The starting design was a 63-residue helical minibinder directed at a SpoU-type tRNA/rRNA methyltransferase domain protein from Myxococcia.

Target sequence: MCFCSQNWLHLILDKPRIIANIAAIARLTTGLQISLHICGPLIFENNDKTKWRASLDYLQHTCIHFHQNIFRCLHVLEKKPWIIEIGSLSTIWESSFQIGDCLILGPEIGHISPQIMQKLSYRKLSIPQPGPIRSLNLAQCASIVTFEAIRQIYNSHTFLP

Starting binder: SEEVIRLAKRVMAENPEINNPKYSIEEKLAIFLKYYIKKAFKEGVTFSFREVYRFFKKEIKKR

The two are predicted to dock like this:
Amino acid sequence: MCFCSQNWLHLILDKPRIIANIAAIARLTTGLQISLHICGPLIFENNDKTKWRASLDYLQHTCIHFHQNIFRCLHVLEKKPWIIEIGSLSTIWESSFQIGDCLILGPEIGHISPQIMQKLSYRKLSIPQPGPIRSLNLAQCASIVTFEAIRQIYNSHTFLP
Amino acid sequence: SEEVIRLAKRVMAENPEINNPKYSIEEKLAIFLKYYIKKAFKEGVTFSFREVYRFFKKEIKKR
């Protein structure tokens, strides 16, 4: 399946802390021809150098942009983003994802800026999680939300020319 | 972009260890990218990985 451009979906990682998660997500976005945005500040573990090396040649084939922070990232993107957050009243199943949408995933540790959370207070979606686990791994979340967005866009009549 | 490339040139000049022949190309790239990201974020430069990678590959071939 070819969606012809890397602008058809944007995945935004805010302050990711673990290089292995970035690598896994970059493999996902490369396979799906979607854009990946990495927003700083970036504080990686000092001993992740080996994992960074193993990922670098692979990363050359994906659309990855690095931004100083999420505010700089959102300034250049056209659509109002969705925030994927545990415990939100609306789920990803109740959303209406469209071509060009931007999906924000927060850090493994810490929080998305209160300014962003307030500005996008009605644009929060959760992944339904009925089990007793606190939260899913960041790369797992990225895969789940990305494929739900793809399912909706692929099956939708709303983008017919 | 011109800004991205100028920054990459400064990172190469400031960190000559990147060109140490003991390192594989992948090792050189990892060292270069570590310093590039740090400097780019300090100076507020947004960049695509692909553009920086292409610059690096050309630069290493020059030796």

Every structure and every effect on binding described here was computed rather than measured.

The binder's second helix lay against the target, with E27 forming a salt bridge to target R53, L33 resting on target W52, and I37 and F41 meeting target F66. In the following loop and third helix, binder F47 and F49 made backbone hydrogen bonds to F66 and I64 on a target strand.

The first candidate carried K34V, replacing a second-helix lysine that had no lasting contact with the target. This variant was predicted to bind better, and it became the current lead. The valine nestled against target F44, K49 and W52, while binder A30, I31 and I37 picked up target R53, K49 and F44, respectively. A compact nonpolar group probably suited the aromatic patch better than a positive charge close to target K49.

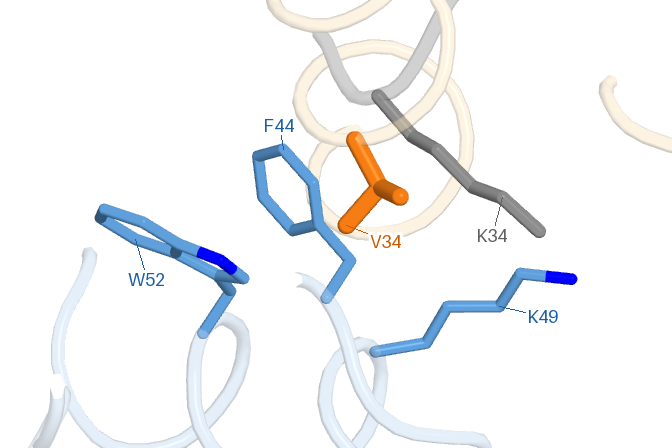
K34V beside target F44, K49 and W52, with the old side chain gray, the new one orange and target residues blue. Here and below, any dashes link polar atoms that lie close in one sampled model; the description keeps to bonds found in a majority of the models.

The next candidate combined F41Q, V45I and F49E. Binder F41 had covered target G40, L42 and F66 through Q68, loop residue V45 had grazed target F66, and F49 had lain against target L56, L59, Q60 and I64. The swaps were predicted to weaken binding greatly, and no reliable complex emerged. Putting a carboxylate among nonpolar side chains at position 49 was a plausible cause, though it was not tested alone.

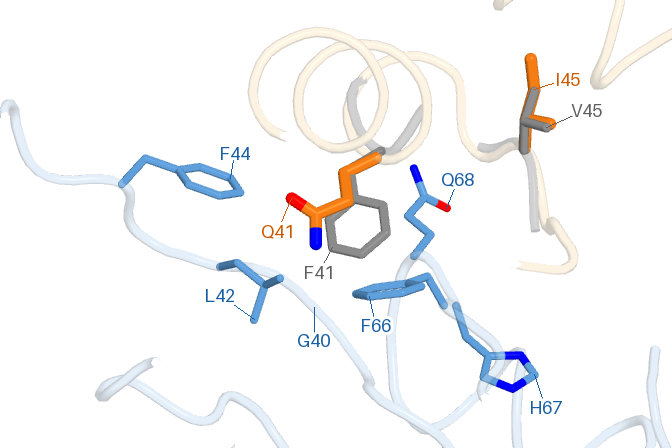
F41Q and V45I laid onto the earlier pose, near target L42, F66 and Q68.

T46D changed a loop threonine that leaned on target H67. Binding was expected to hold about steady, so the lead stayed. The aspartate kept that contact and added a salt bridge to target R72 and a hydrogen bond to the target Q68 backbone. Nearby backbone hydrogen bonds were gained at binder A40 and V45 but lost at F41 and G44, so the changes may have cancelled.

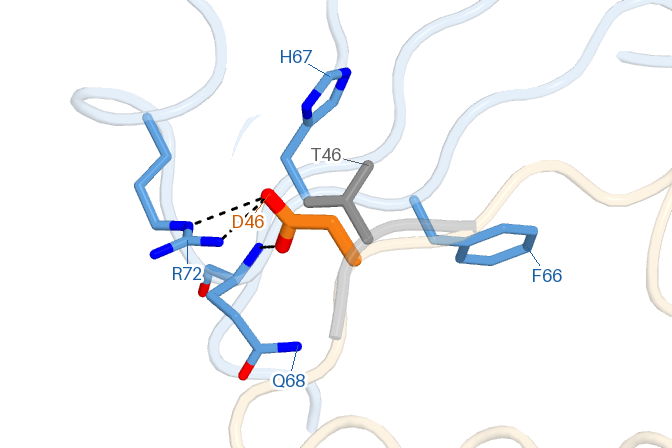
T46D with target H67, Q68 and R72.

S24Y, E26A and Y53H came together. Binder S24 and E26 had brushed target R53, with E26 also near target L56, and Y53 in the third helix had hydrogen-bonded to target Q60. Following these swaps, the modelled complex showed impaired binding. Binder Y24 found no regular partner, A26 rested on target R53, and H53 touched target Q60 without the hydrogen bond, whose loss may have contributed.

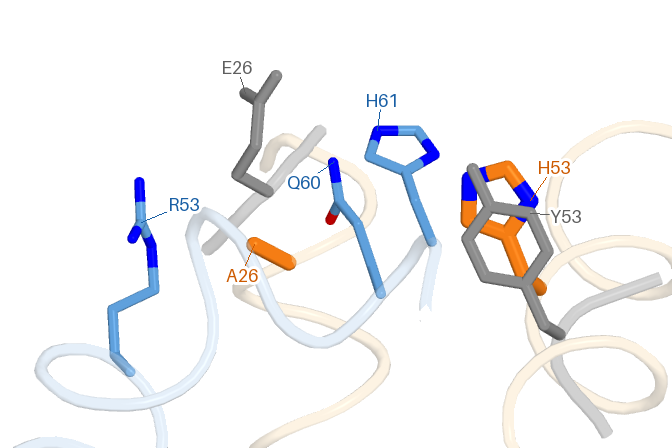
E26A and Y53H near target R53 and Q60, with the old binder laid onto the new pose.

L29F and A30F enlarged neighbors in the second helix, where L29 had touched target L56 and A30 had sat against target W52 and R53. The pair weakened predicted binding. Both rings reached target L59, and F30 kept target W52, but binder E27, L33 and I37 lost their packing against target R53, W52 and F44, respectively. The added bulk perhaps nudged the helix out of place.

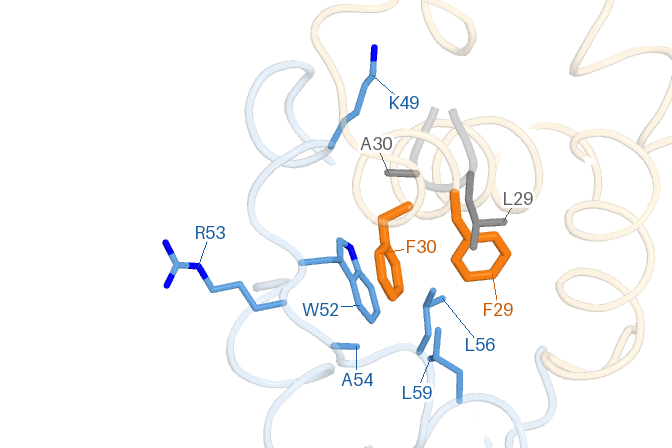
L29F and A30F among target W52, R53, L56 and L59.

Y35D and T46V replaced a second-helix tyrosine that skimmed target K49 and the threonine beside target H67. Here the prediction was for much poorer binding, with no dependable placement of the binder. That left no contacts to explain the result or to separate the swaps.

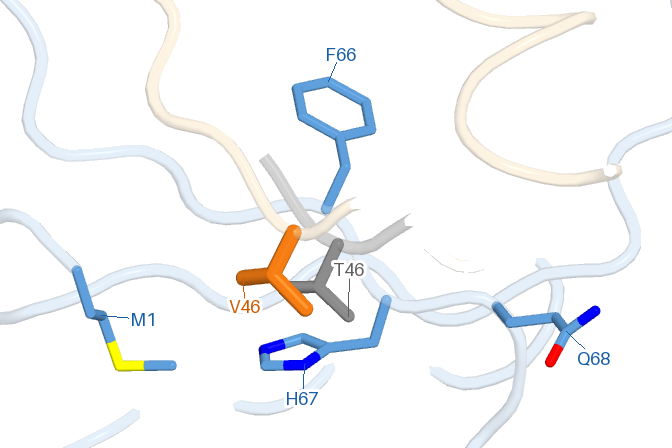
T46V near target F66, H67 and Q68.

Another candidate joined V45T, S48E and F49L. Binder V45 and S48 had lightly touched the target strand, while F49 spanned target L56, L59, Q60 and I64. The combination was predicted to weaken binding. Binder T45 stayed marginal and E48 met target H65. L49 kept the backbone bond and touched target L59, I64 and F66, but not L56 or Q60. Leucine may have filled the site less fully, although the other swaps could also have mattered.

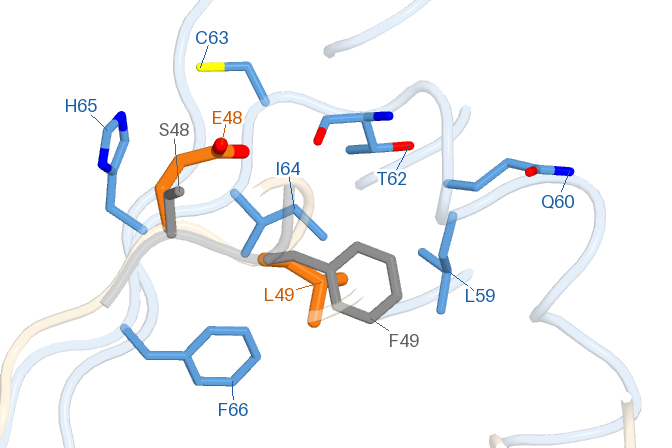
F49L and S48E with target L59, I64, H65 and F66.

S24T and I31A altered the loop serine near target R53 and a second-helix isoleucine lying on target K49. Predicted binding held roughly level, and neither swap was kept. Binder T24 made no persistent contact, A31 still reached target K49, and Y35 gained a hydrogen bond to that lysine. Position 31 apparently needed little bulk.

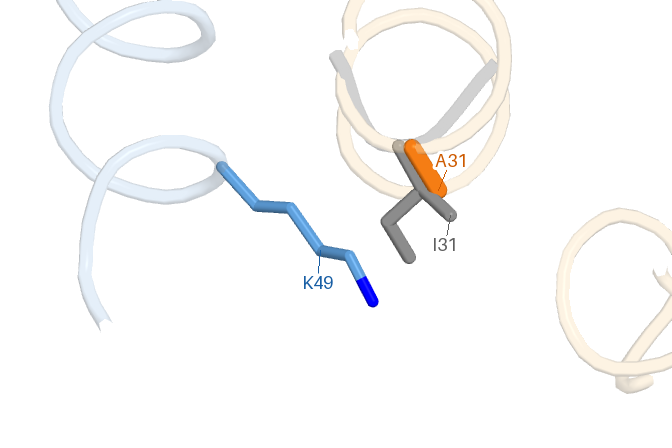
I31A beside target K49.

F49V, made alone, removed the ring that lay against target L56, L59, Q60 and I64. After this swap, the computed complex showed severely impaired binding. Valine preserved the backbone bond but packed only against target I64 and F66. Binder L29 reached target L59, yet A30, I31 and L33 all lost contacts with the target helix bearing W52. With only a leucine at binder position 29 to help cover it, the vacated space probably unsettled the fit.

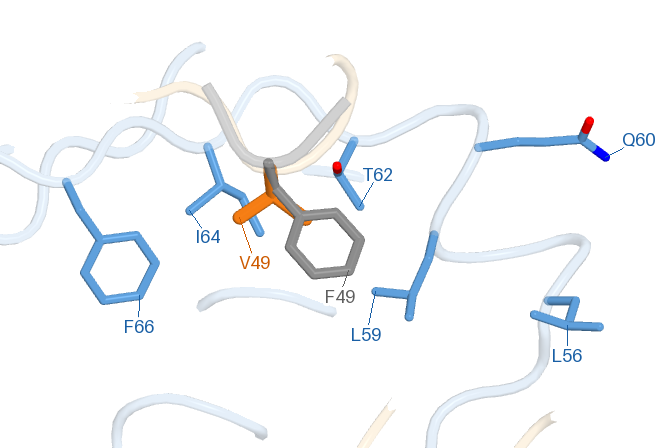
F49V among target L56, L59, I64 and F66.

R6D, Y35G and F41Q changed a first-helix arginine with no stable target contact, the tyrosine skimming target K49, and the ring covering target G40, L42 and F66 through Q68. They left predicted binding about the same and were set aside. Binder D6 and G35 had no steady partners, while Q41 touched target P41 and hydrogen-bonded to target Q68. Polar bonding seemed able to stand in for the ring at this position.

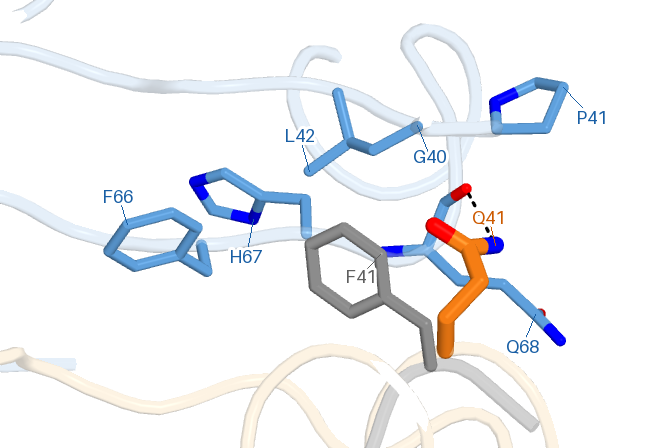
F41Q with target P41, L42, F66 and Q68.

I37Y replaced a second-helix isoleucine seated among target F44, W52 and F66. The variant was expected to bind less well. Tyrosine hydrogen-bonded to the target L42 backbone and kept target F44 and F66, but both it and binder L33 lost target W52. The new bond probably did not repay the lost tryptophan packing.

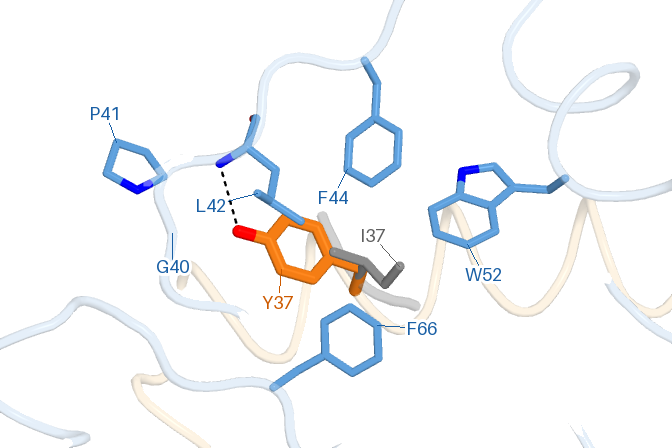
I37Y among target L42, F44, W52 and F66.

E26Y, F47D and F49K were tried together. Binder E26 had grazed target R53 and L56, F47 had lain on target F66, and F49 had covered the patch around target L59 and I64. The set was predicted to weaken binding sharply, and no trustworthy pose was found. Exchanging both strand-facing rings for charges likely removed much of the hydrophobic contact.

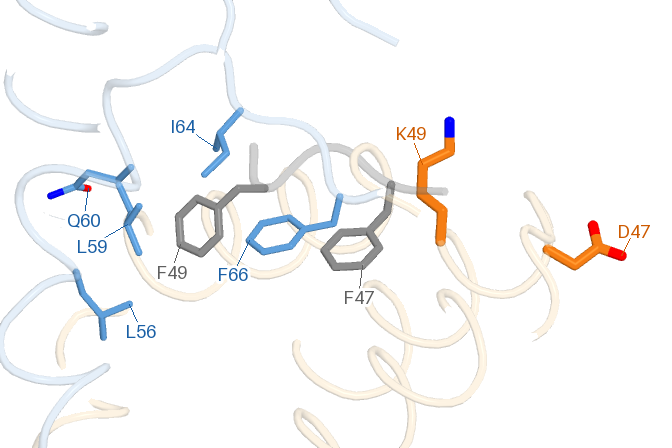
F47D and F49K laid onto the earlier pose, near target L59, I64 and F66.

E17G and Y35F both concerned target K49, which formed a salt bridge with binder loop residue E17 and lay just within reach of Y35. For this pair, binding was expected to fall. Neither new residue held onto the target, and binder V34 also lost target K49. The missing salt bridge was a likely contributor, though not an isolated one.

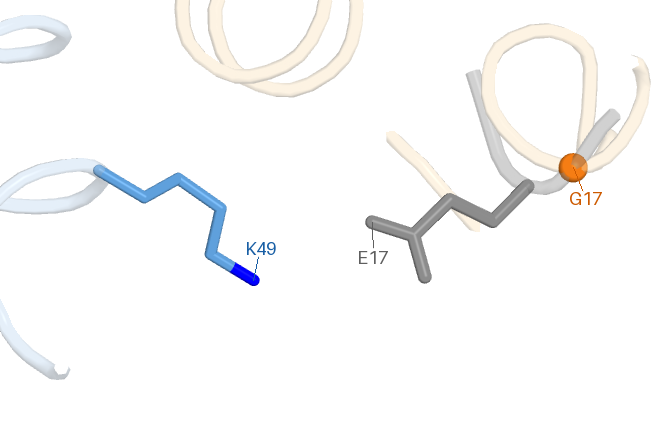
E17G beside target K49.

E27D, F41Q and T46D were then combined. Binder E27 had rested on target R53, F41 on the surface around target L42 and F66, and T46 on target H67. With these swaps, the modelled complex showed improved binding, and all three joined K34V in the current lead. Binder D27 formed a salt bridge with target R53, Q41 hydrogen-bonded to the target L42 backbone, and D46 again engaged target Q68 and R72. T46D alone and F41Q in other company had brought no gain, so the benefit could have come from E27D or from the polar contacts acting together.

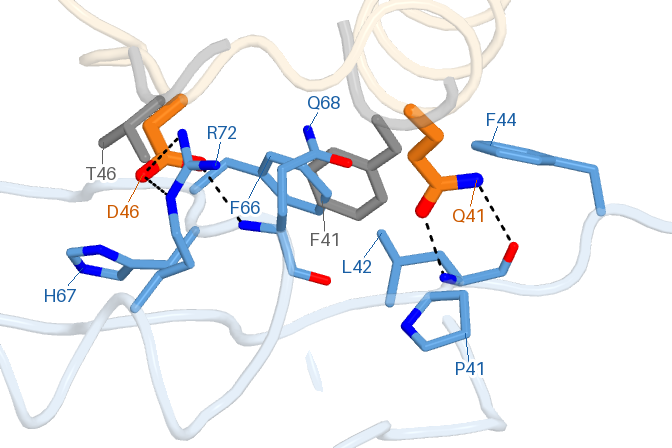
F41Q and T46D with target P41, L42, Q68 and R72.

On this lead, E26Q and I37Y changed the glutamate at the edge of target R53 and L56 and the isoleucine touching target F44 and W52. They weakened computed binding. Binder Q26 remained peripheral. Y37 again left target W52 and bonded to the target L42 backbone, while binder Q41 lost its own bond there, suggesting that the two competed for the site.

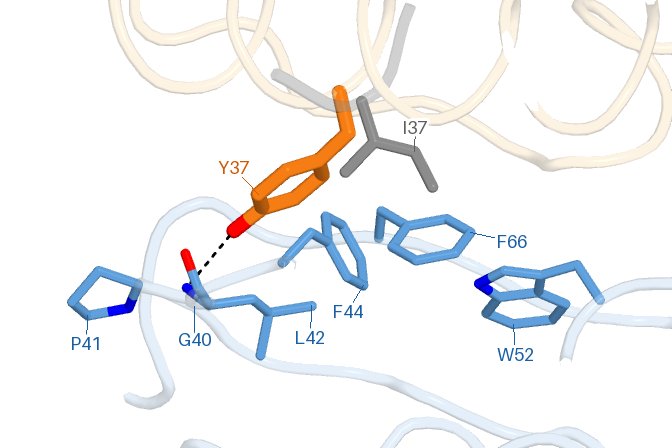
I37Y near target L42, F44, W52 and F66.

D27E and D46K altered the aspartates paired with target R53 and R72, respectively. This candidate was predicted to bind far worse and could not be placed with confidence. Earlier leads had tolerated glutamate at position 27, so the likelier cause was repulsion between the new lysine and target R72.

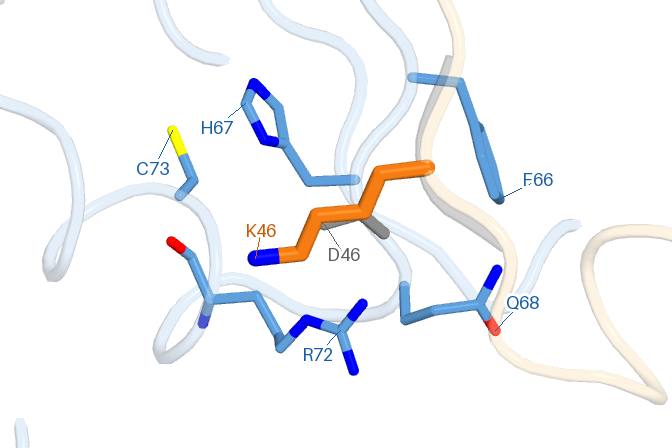
D46K laid onto the earlier pose, near target H67, Q68 and R72.

L29F and F49V were paired next. In the current lead, L29 touched target L56, and F49 touched target I38, L59 and I64 through F66. The pair was predicted to strengthen binding, and both swaps were kept. Binder F29 covered target L56 and L59, while V49 retained the backbone bond and packed against target I64 and F66. Binder I37 regained target F66, although the second helix gave up contacts with target F44. The ring at 29 plausibly filled space vacated at 49, which would explain why F49V fared badly alone. L29F was also now free of A30F, and the lead had changed in between, so this compensation remained an inference.

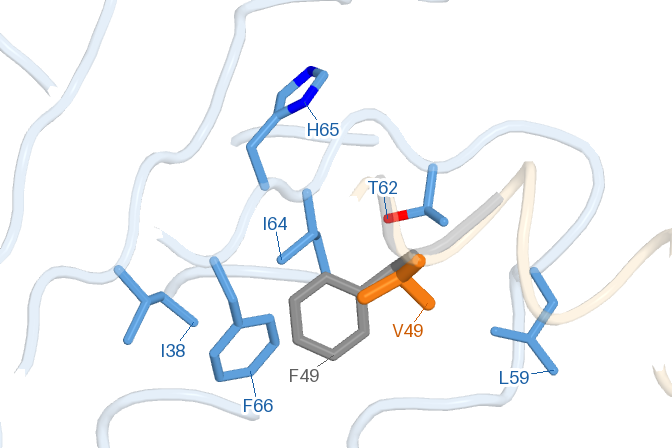
F49V among target I38, L59, I64 and F66.

That candidate was the best overall, with far better predicted binding than the start and a confidently modelled interface. It carried E27D, L29F, K34V, F41Q, T46D and F49V.

Final binder: SEEVIRLAKRVMAENPEINNPKYSIEDKFAIFLVYYIKKAQKEGVDFSVREVYRFFKKEIKKR

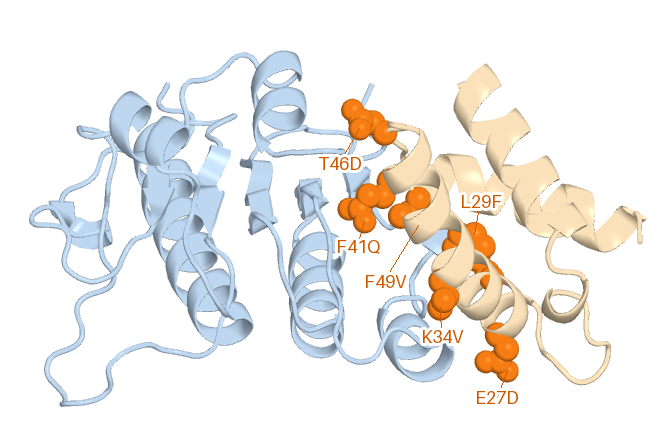
The final complex, with the target pale blue, the binder pale orange and side chains that differ from the start as orange spheres.

Against this target, the predictions favored a nonpolar helix face, with binder A30, L33, V34 and I37 gathered around target W52. They also favored hydrophobic residues at binder 47 and 49, bonded through their backbones to target F66 and I64. A large ring near target L59 featured in every lead, supplied from position 49 or, in the best design, from 29 with valine at 49. Around this core, the preferred polar combination was aspartate at 27 and 46, facing target R53 and R72, with glutamine at 41 reaching the target L42 backbone. The predictions disfavored tyrosine at 37 and a smaller residue at 49 without the ring at 29. On the less direct evidence of combined swaps, they also argued against charges at 47 or 49, lysine at 46, adjacent rings at 29 and 30, and giving up the polar contacts of binder E17 and Y53.